Side-chain substitutions in a minibinder against a cupin domain protein

The target is (S)-ureidoglycine aminohydrolase cupin domain-containing protein.

Target sequence: MTAASDLDAQTPGTGAATATEPGAGSASESRSAAGSAPASFAVNIPGIADDELEAEPLDPSQIVSGEPVVTGKVLWESPDGRQIRGIWQITPGVVTDTEANELFVVVSGRATIEVEGGPVLEVGPGDACVLREGDRTQWTVHETLRKAYHISL

Starting binder sequence: LPPIDEEVLEQIKRIIRAVFGEGIPEDDAEEYGRRVFYRIDRVLAAGGRRLTADGVSVEIIVIYIRRLKRLLER

Every structure and binding outcome described here is computed, and none has been measured.

How does I63V, in the binder's third helix, compare with the starting baseline? It ranks about the same and is not kept. The pose shifts, but valine rests against target Val74 and Ile84 as isoleucine does, suggesting that this hydrophobic patch tolerates a slightly smaller branched side chain.

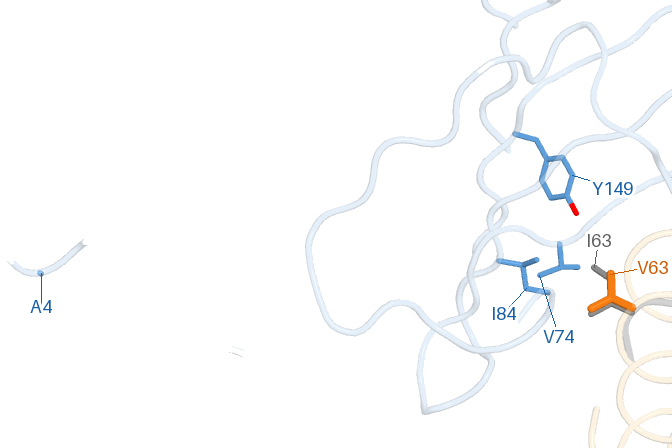
I63V is shown with the old side chain gray, the new one orange and target residues, including Val74 and Ile84, blue. Each close-up shows one of several predicted models, with close polar atoms joined by dashes; the text goes by what most predictions agree on, which may be fewer bonds.

What happens when R14K in the first helix is paired with R70H in the third? The pair scores below the baseline. Binder Arg14 forms a salt bridge with target Asp59, which the shorter lysine hardly reaches. His70 gives up a faint contact with target Glu77, and binder Ile63 leaves target Ile84. The lost bridge is a plausible cause, though the two effects cannot be separated.

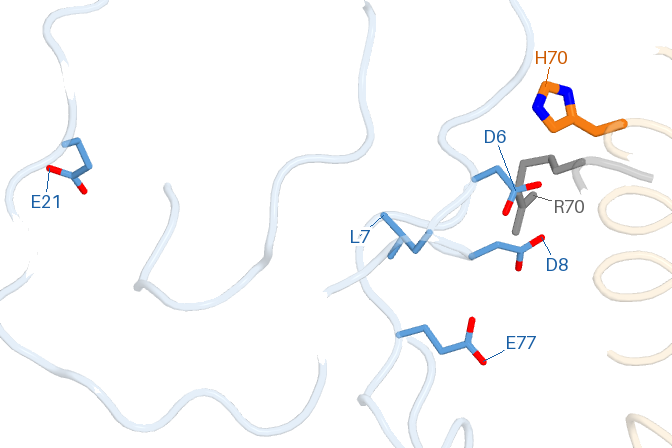
R70H appears with target Asp6, Leu7, Asp8, Glu21 and Glu77.

Do V19L in the first helix and R66Y in the third alter the ranking? It stays about level, so the baseline stands. Leucine meets target Pro57 as valine does. Tyrosine keeps arginine's hydrogen bond to the backbone of target Ala55 but loses its salt bridge to Glu54. The pose shifts, with gains and losses elsewhere that may offset each other.

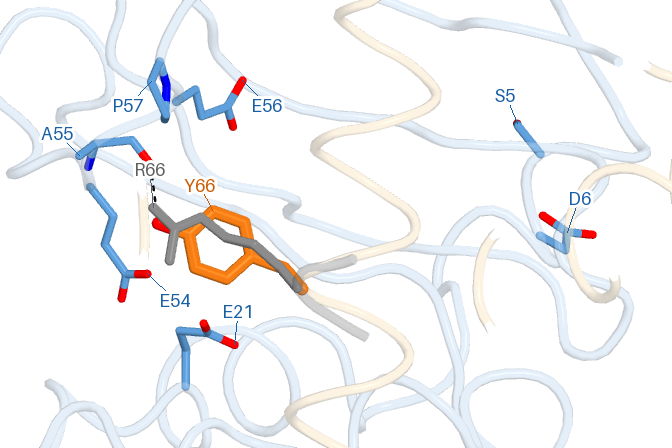
R66Y is drawn with target residues including Glu54, Ala55, Glu56 and Pro57.

What does V56L do in the loop before the binder's third helix? Predicted affinity is essentially unchanged, and valine stays. Valine only grazes target Thr98, and leucine, in a shifted pose, merely brushes Thr98 and Leu153, so the extra bulk finds little to press against.

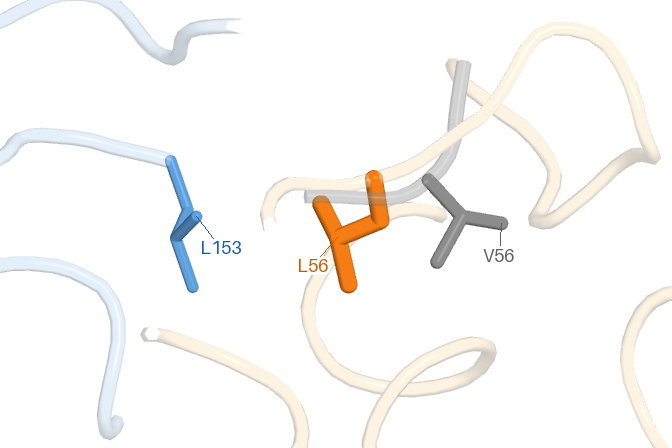
V56L is shown beside target Leu153.

How does the charge reversal R14E fare? It is expected to reduce affinity. The salt bridge to target Asp59 disappears, and glutamate finds no lasting partner. An acid is a poor match for another acid, and this single substitution supports the idea that the arginine bridge matters.

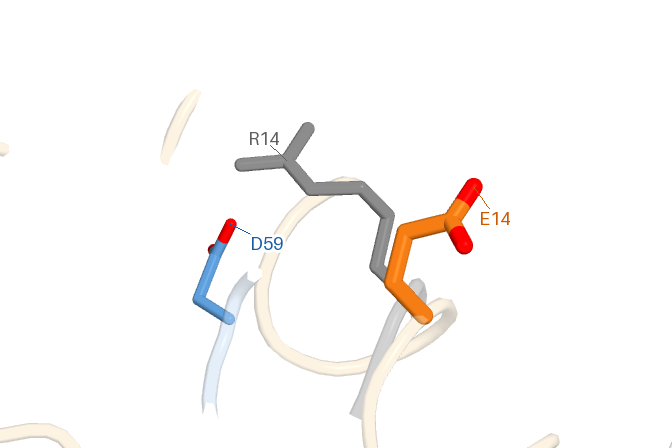
R14E is shown with target Asp59.

Does R39K, in the second helix, make a difference? It scores on a par with the baseline and is set aside. Although the pose moves, neither side chain holds a steady contact with the target, which probably explains the indifference.

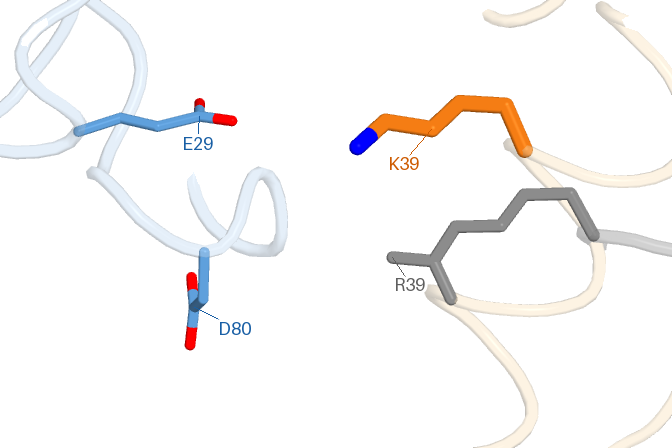
R39K appears with target Glu29 and Asp80.

What follows from combining I63M and R67H in the third helix? The design ranks far worse. In the baseline, binder Ile63 sits on target Val74 and Ile84, while binder Arg67 forms a salt bridge with target Glu77. The variant cannot be placed reliably, so its contacts are unknown. Flexible methionine and short, mostly neutral histidine may weaken neighbouring anchors, but neither can be blamed individually.

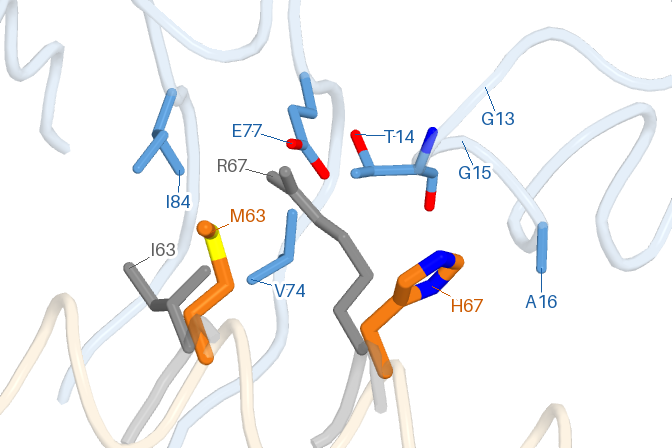
I63M and R67H are drawn with target residues including Val74, Glu77 and Ile84.

How does R66Y behave on its own? It ranks alongside the baseline, which is retained. Tyrosine trades the salt bridge and packing with target Glu54 for packing against Glu56, while preserving the hydrogen bond to the Ala55 backbone. The bridge therefore seems replaceable.

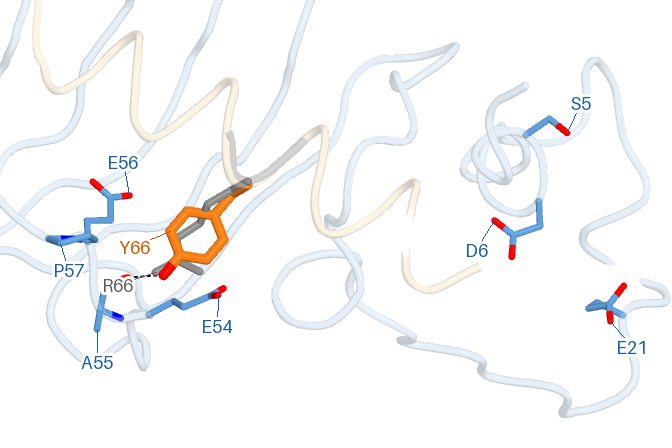
R66Y is shown with the target stretch from Glu54 to Pro57.

Where do E59Q and R66K, both in the third helix, place the design? They score above the baseline and are carried forward. Binder Glu59 lies close to the like charge of target Glu102, whereas neutral glutamine lies against target Trp88. Lysine keeps arginine's bridge to target Glu54 and its bond to the Ala55 backbone. Relief of charge repulsion is the likeliest reason, although this round does not isolate it.

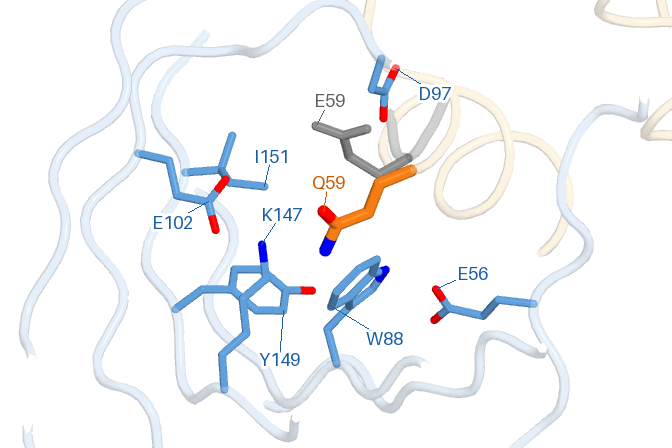
E59Q appears among target residues including Trp88, Glu102 and Lys147.

What is the effect of A46W in the second helix? Little change in affinity is expected, and alanine remains. Tryptophan leans on target Arg82, which alanine scarcely reaches, but an added contact evidently need not improve a design.

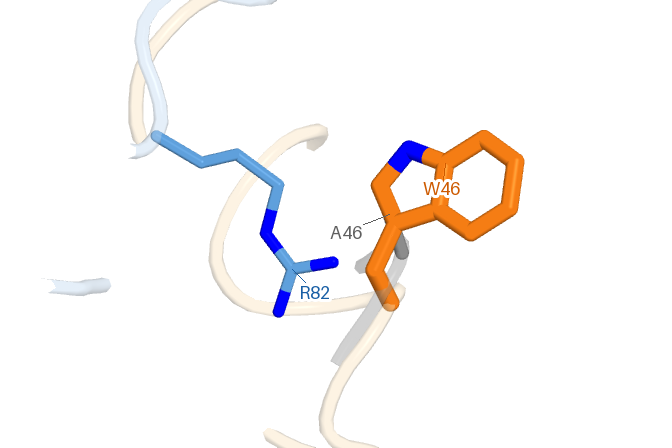
A46W is shown beside target Arg82.

How do Q11R in the first helix and V43W in the second perform together? They rank worse than the baseline. Arg11 turns glutamine's hydrogen bond with target Asp59 into a salt bridge and also bonds to target Ser61. Trp43 adds target Gly81 to valine's contacts with Arg82 and Leu153. However, binder Ile63 loses target Val74, and the hydrogen bond to the target's Gly81 backbone passes from binder Tyr64 to Arg67. Disturbance of the third helix may outweigh the local gains.

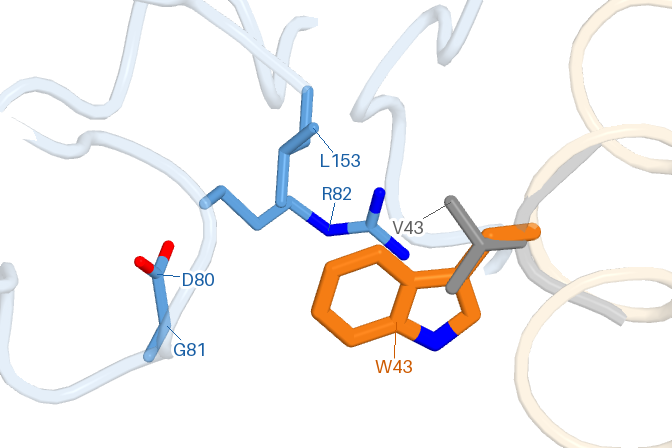
V43W is shown with target Asp80, Gly81, Arg82 and Leu153, with the old binder laid onto the new pose.

What comes of G55N, in the loop between the binder's second and third helices? It is expected to enhance affinity and joins the baseline. Glycine only skims target Thr98, while asparagine lies against target Glu133 and hydrogen bonds to it. The backbone of binder Ala53 gains a bond to target Arg136, and binder Leu44 meets target Leu153. Backbone bonds from binder Ser57 and Val58 to target Thr98 and Asp97 are lost, so the loop appears to exchange one attachment for a more favorable one.

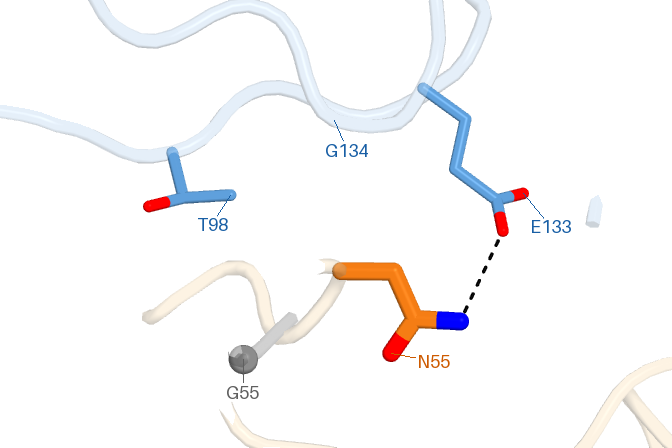
G55N is drawn with target Thr98, Glu133 and Gly134.

How does the third helix respond to Q59W with V62R? The variant scores far below the baseline. Trp59 extends glutamine's contact with target Trp88 to Glu56, Gly72 and Tyr149. Arg62 keeps valine's packing against target Glu56 and Pro57, adding a salt bridge and a backbone hydrogen bond. Yet the pose shifts, binder Gln11 and Ile15 lose target Asp59, and binder Ala18 loses target Pro57. The added bulk may pry the first helix away.

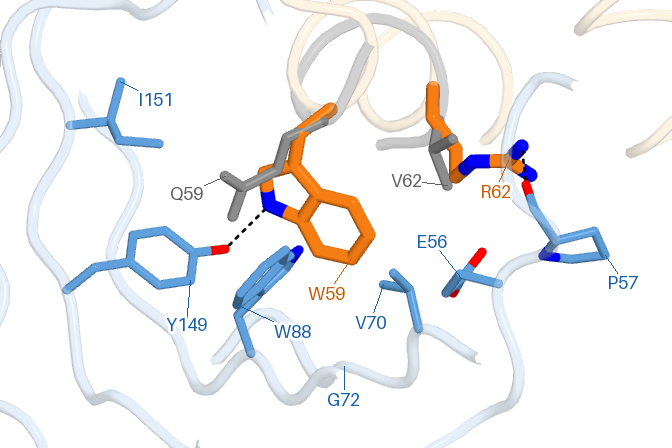
Q59W and V62R appear with target residues including Glu56, Pro57, Trp88 and Tyr149.

What if Q59W comes with G47E in the second helix? A large reduction in affinity is expected. Glu47 forms a salt bridge with target Arg82, which glycine hardly contacts, and Trp59 reaches target Leu58, Val70 and Asp97 as well as Trp88. The pose moves again, breaking the hydrogen bonds from binder Ala53 and Asn55 to target Arg136 and Glu133. Tryptophan is the common suspect in these two rounds, though it is not tested alone.

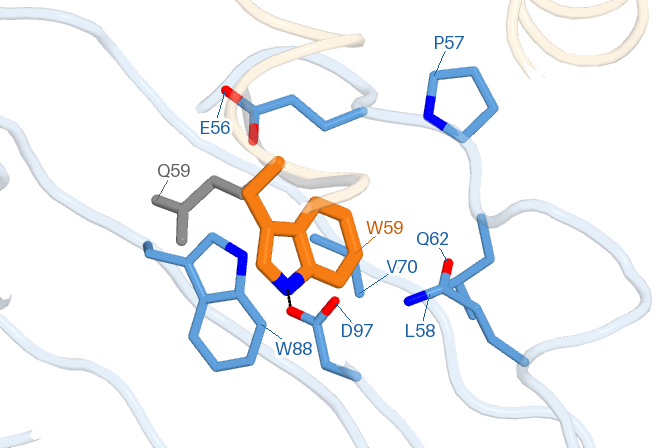
Q59W is shown with target residues including Leu58, Val70, Trp88 and Asp97.

How does the loop substitution V56A rank? It ranks better and becomes part of the baseline. Alanine, like valine, makes only glancing contact with target Thr98, so its own contacts do not explain the result. Elsewhere, binder Gln59 gains a hydrogen bond to target Lys147 and binder Val62 leaves target Pro57, which suggests an indirect effect on how the third helix sits.

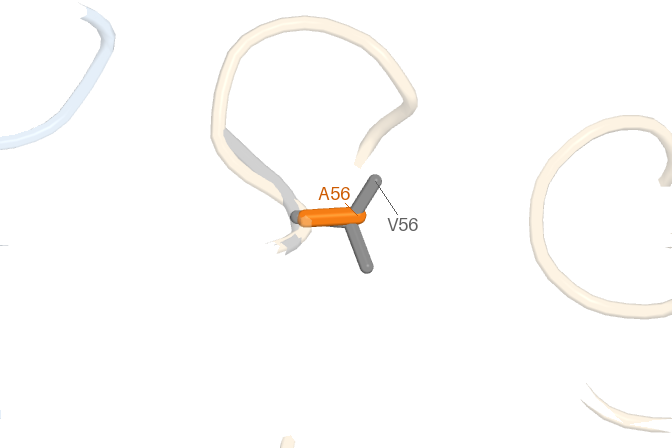
V56A is shown with no target residue near enough to draw.

Does L44F in the second helix move the ranking? The design scores about the same, and leucine stays. Leucine nestles against target Leu153, whereas phenylalanine only brushes Leu153 and Glu133. New packing between binder Arg49 and target Glu133 may compensate.

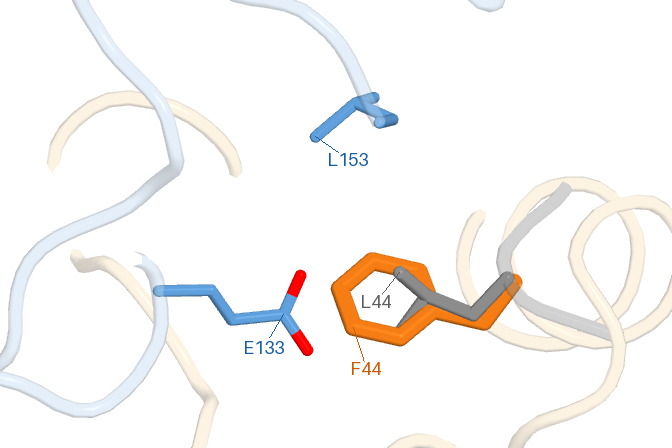
L44F appears with target Glu133 and Leu153.

What results from L44R together with the loop substitution S57W? The pair is expected to reduce affinity. Arg44 retains the contact with target Leu153 and adds a salt bridge to Glu133. Trp57 covers target Thr98, Glu99 and Ala100, which serine only skims, and reaches Glu133 and Leu153. Meanwhile binder Asn55 and Ala53 lose their bonds to target Glu133 and Arg136, so the newcomers may displace a more useful arrangement.

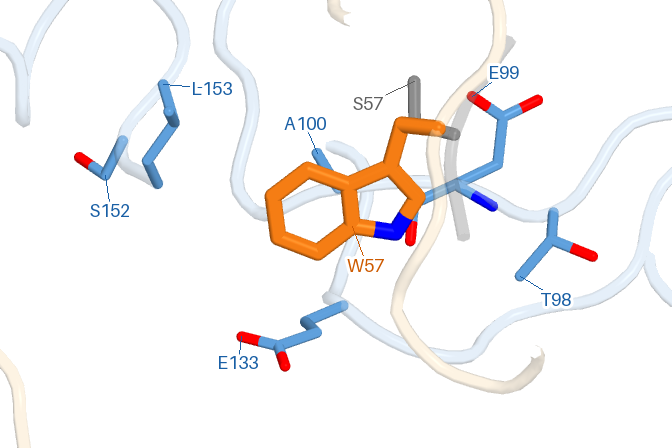
S57W is drawn with target residues including Thr98, Glu99, Ala100 and Glu133.

What does A18R do in the first helix? It leaves predicted affinity about where it is and is not adopted. Arginine rests on target Pro57 just as alanine does, and its charge gains no partner.

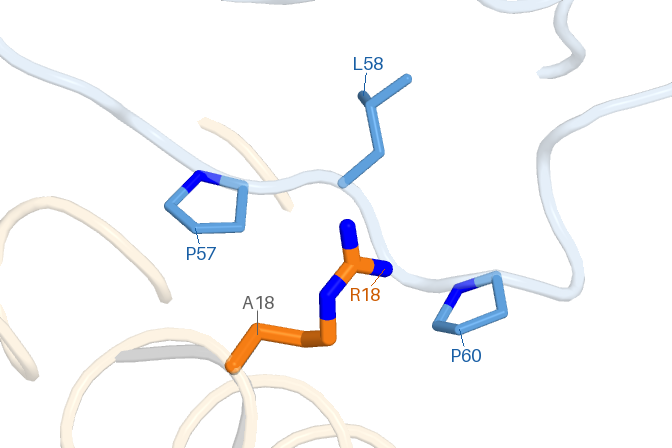
A18R is shown with target Pro57, Leu58 and Pro60.

The best design overall carries G55N, V56A, E59Q and R66K. It ranks far better than the start, and its interface is predicted with confidence.

Its sequence is: LPPIDEEVLEQIKRIIRAVFGEGIPEDDAEEYGRRVFYRIDRVLAAGGRRLTADNASVQIIVIYIKRLKRLLER

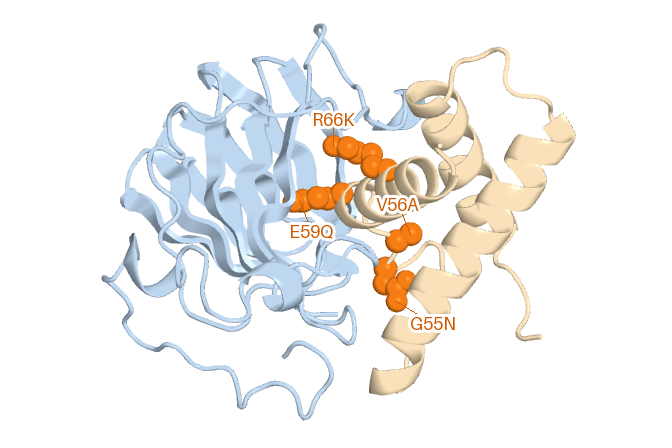
The whole final complex is shown with the target pale blue, the binder pale orange and the side chains that differ from the start as orange spheres.

The predictions favor a binder with compact hydrophobic side chains on the target's nonpolar patches. Binder Ile63 meets target Val74, with valine also tolerated, and binder Ile60 meets target Ile151 and Leu153. Binder Val43 and Leu44 also cover target Leu153, while binder Ala18 and Val19 lie on target Pro57.

Around these, the predictions favor complementary charges and hydrogen bonds: binder Arg14 with target Asp59, binder Arg67 with target Glu77, and binder Asp54 with target Arg136. Binder position 66 accepts arginine, lysine or tyrosine, each bonding to the target's Ala55 backbone. The preferred designs have neutral glutamine at binder position 59, near target Trp88 and Lys147, asparagine at 55 to engage target Glu133, and a small alanine at 56.

The predictions argue against an acid at binder position 14, probably against one at 59, and against combining methionine at 63 with histidine at 67. Paired substitutions that put tryptophan at 43, 57 or 59 all rank worse despite new contacts, so bulk is best avoided where it would unseat existing interactions.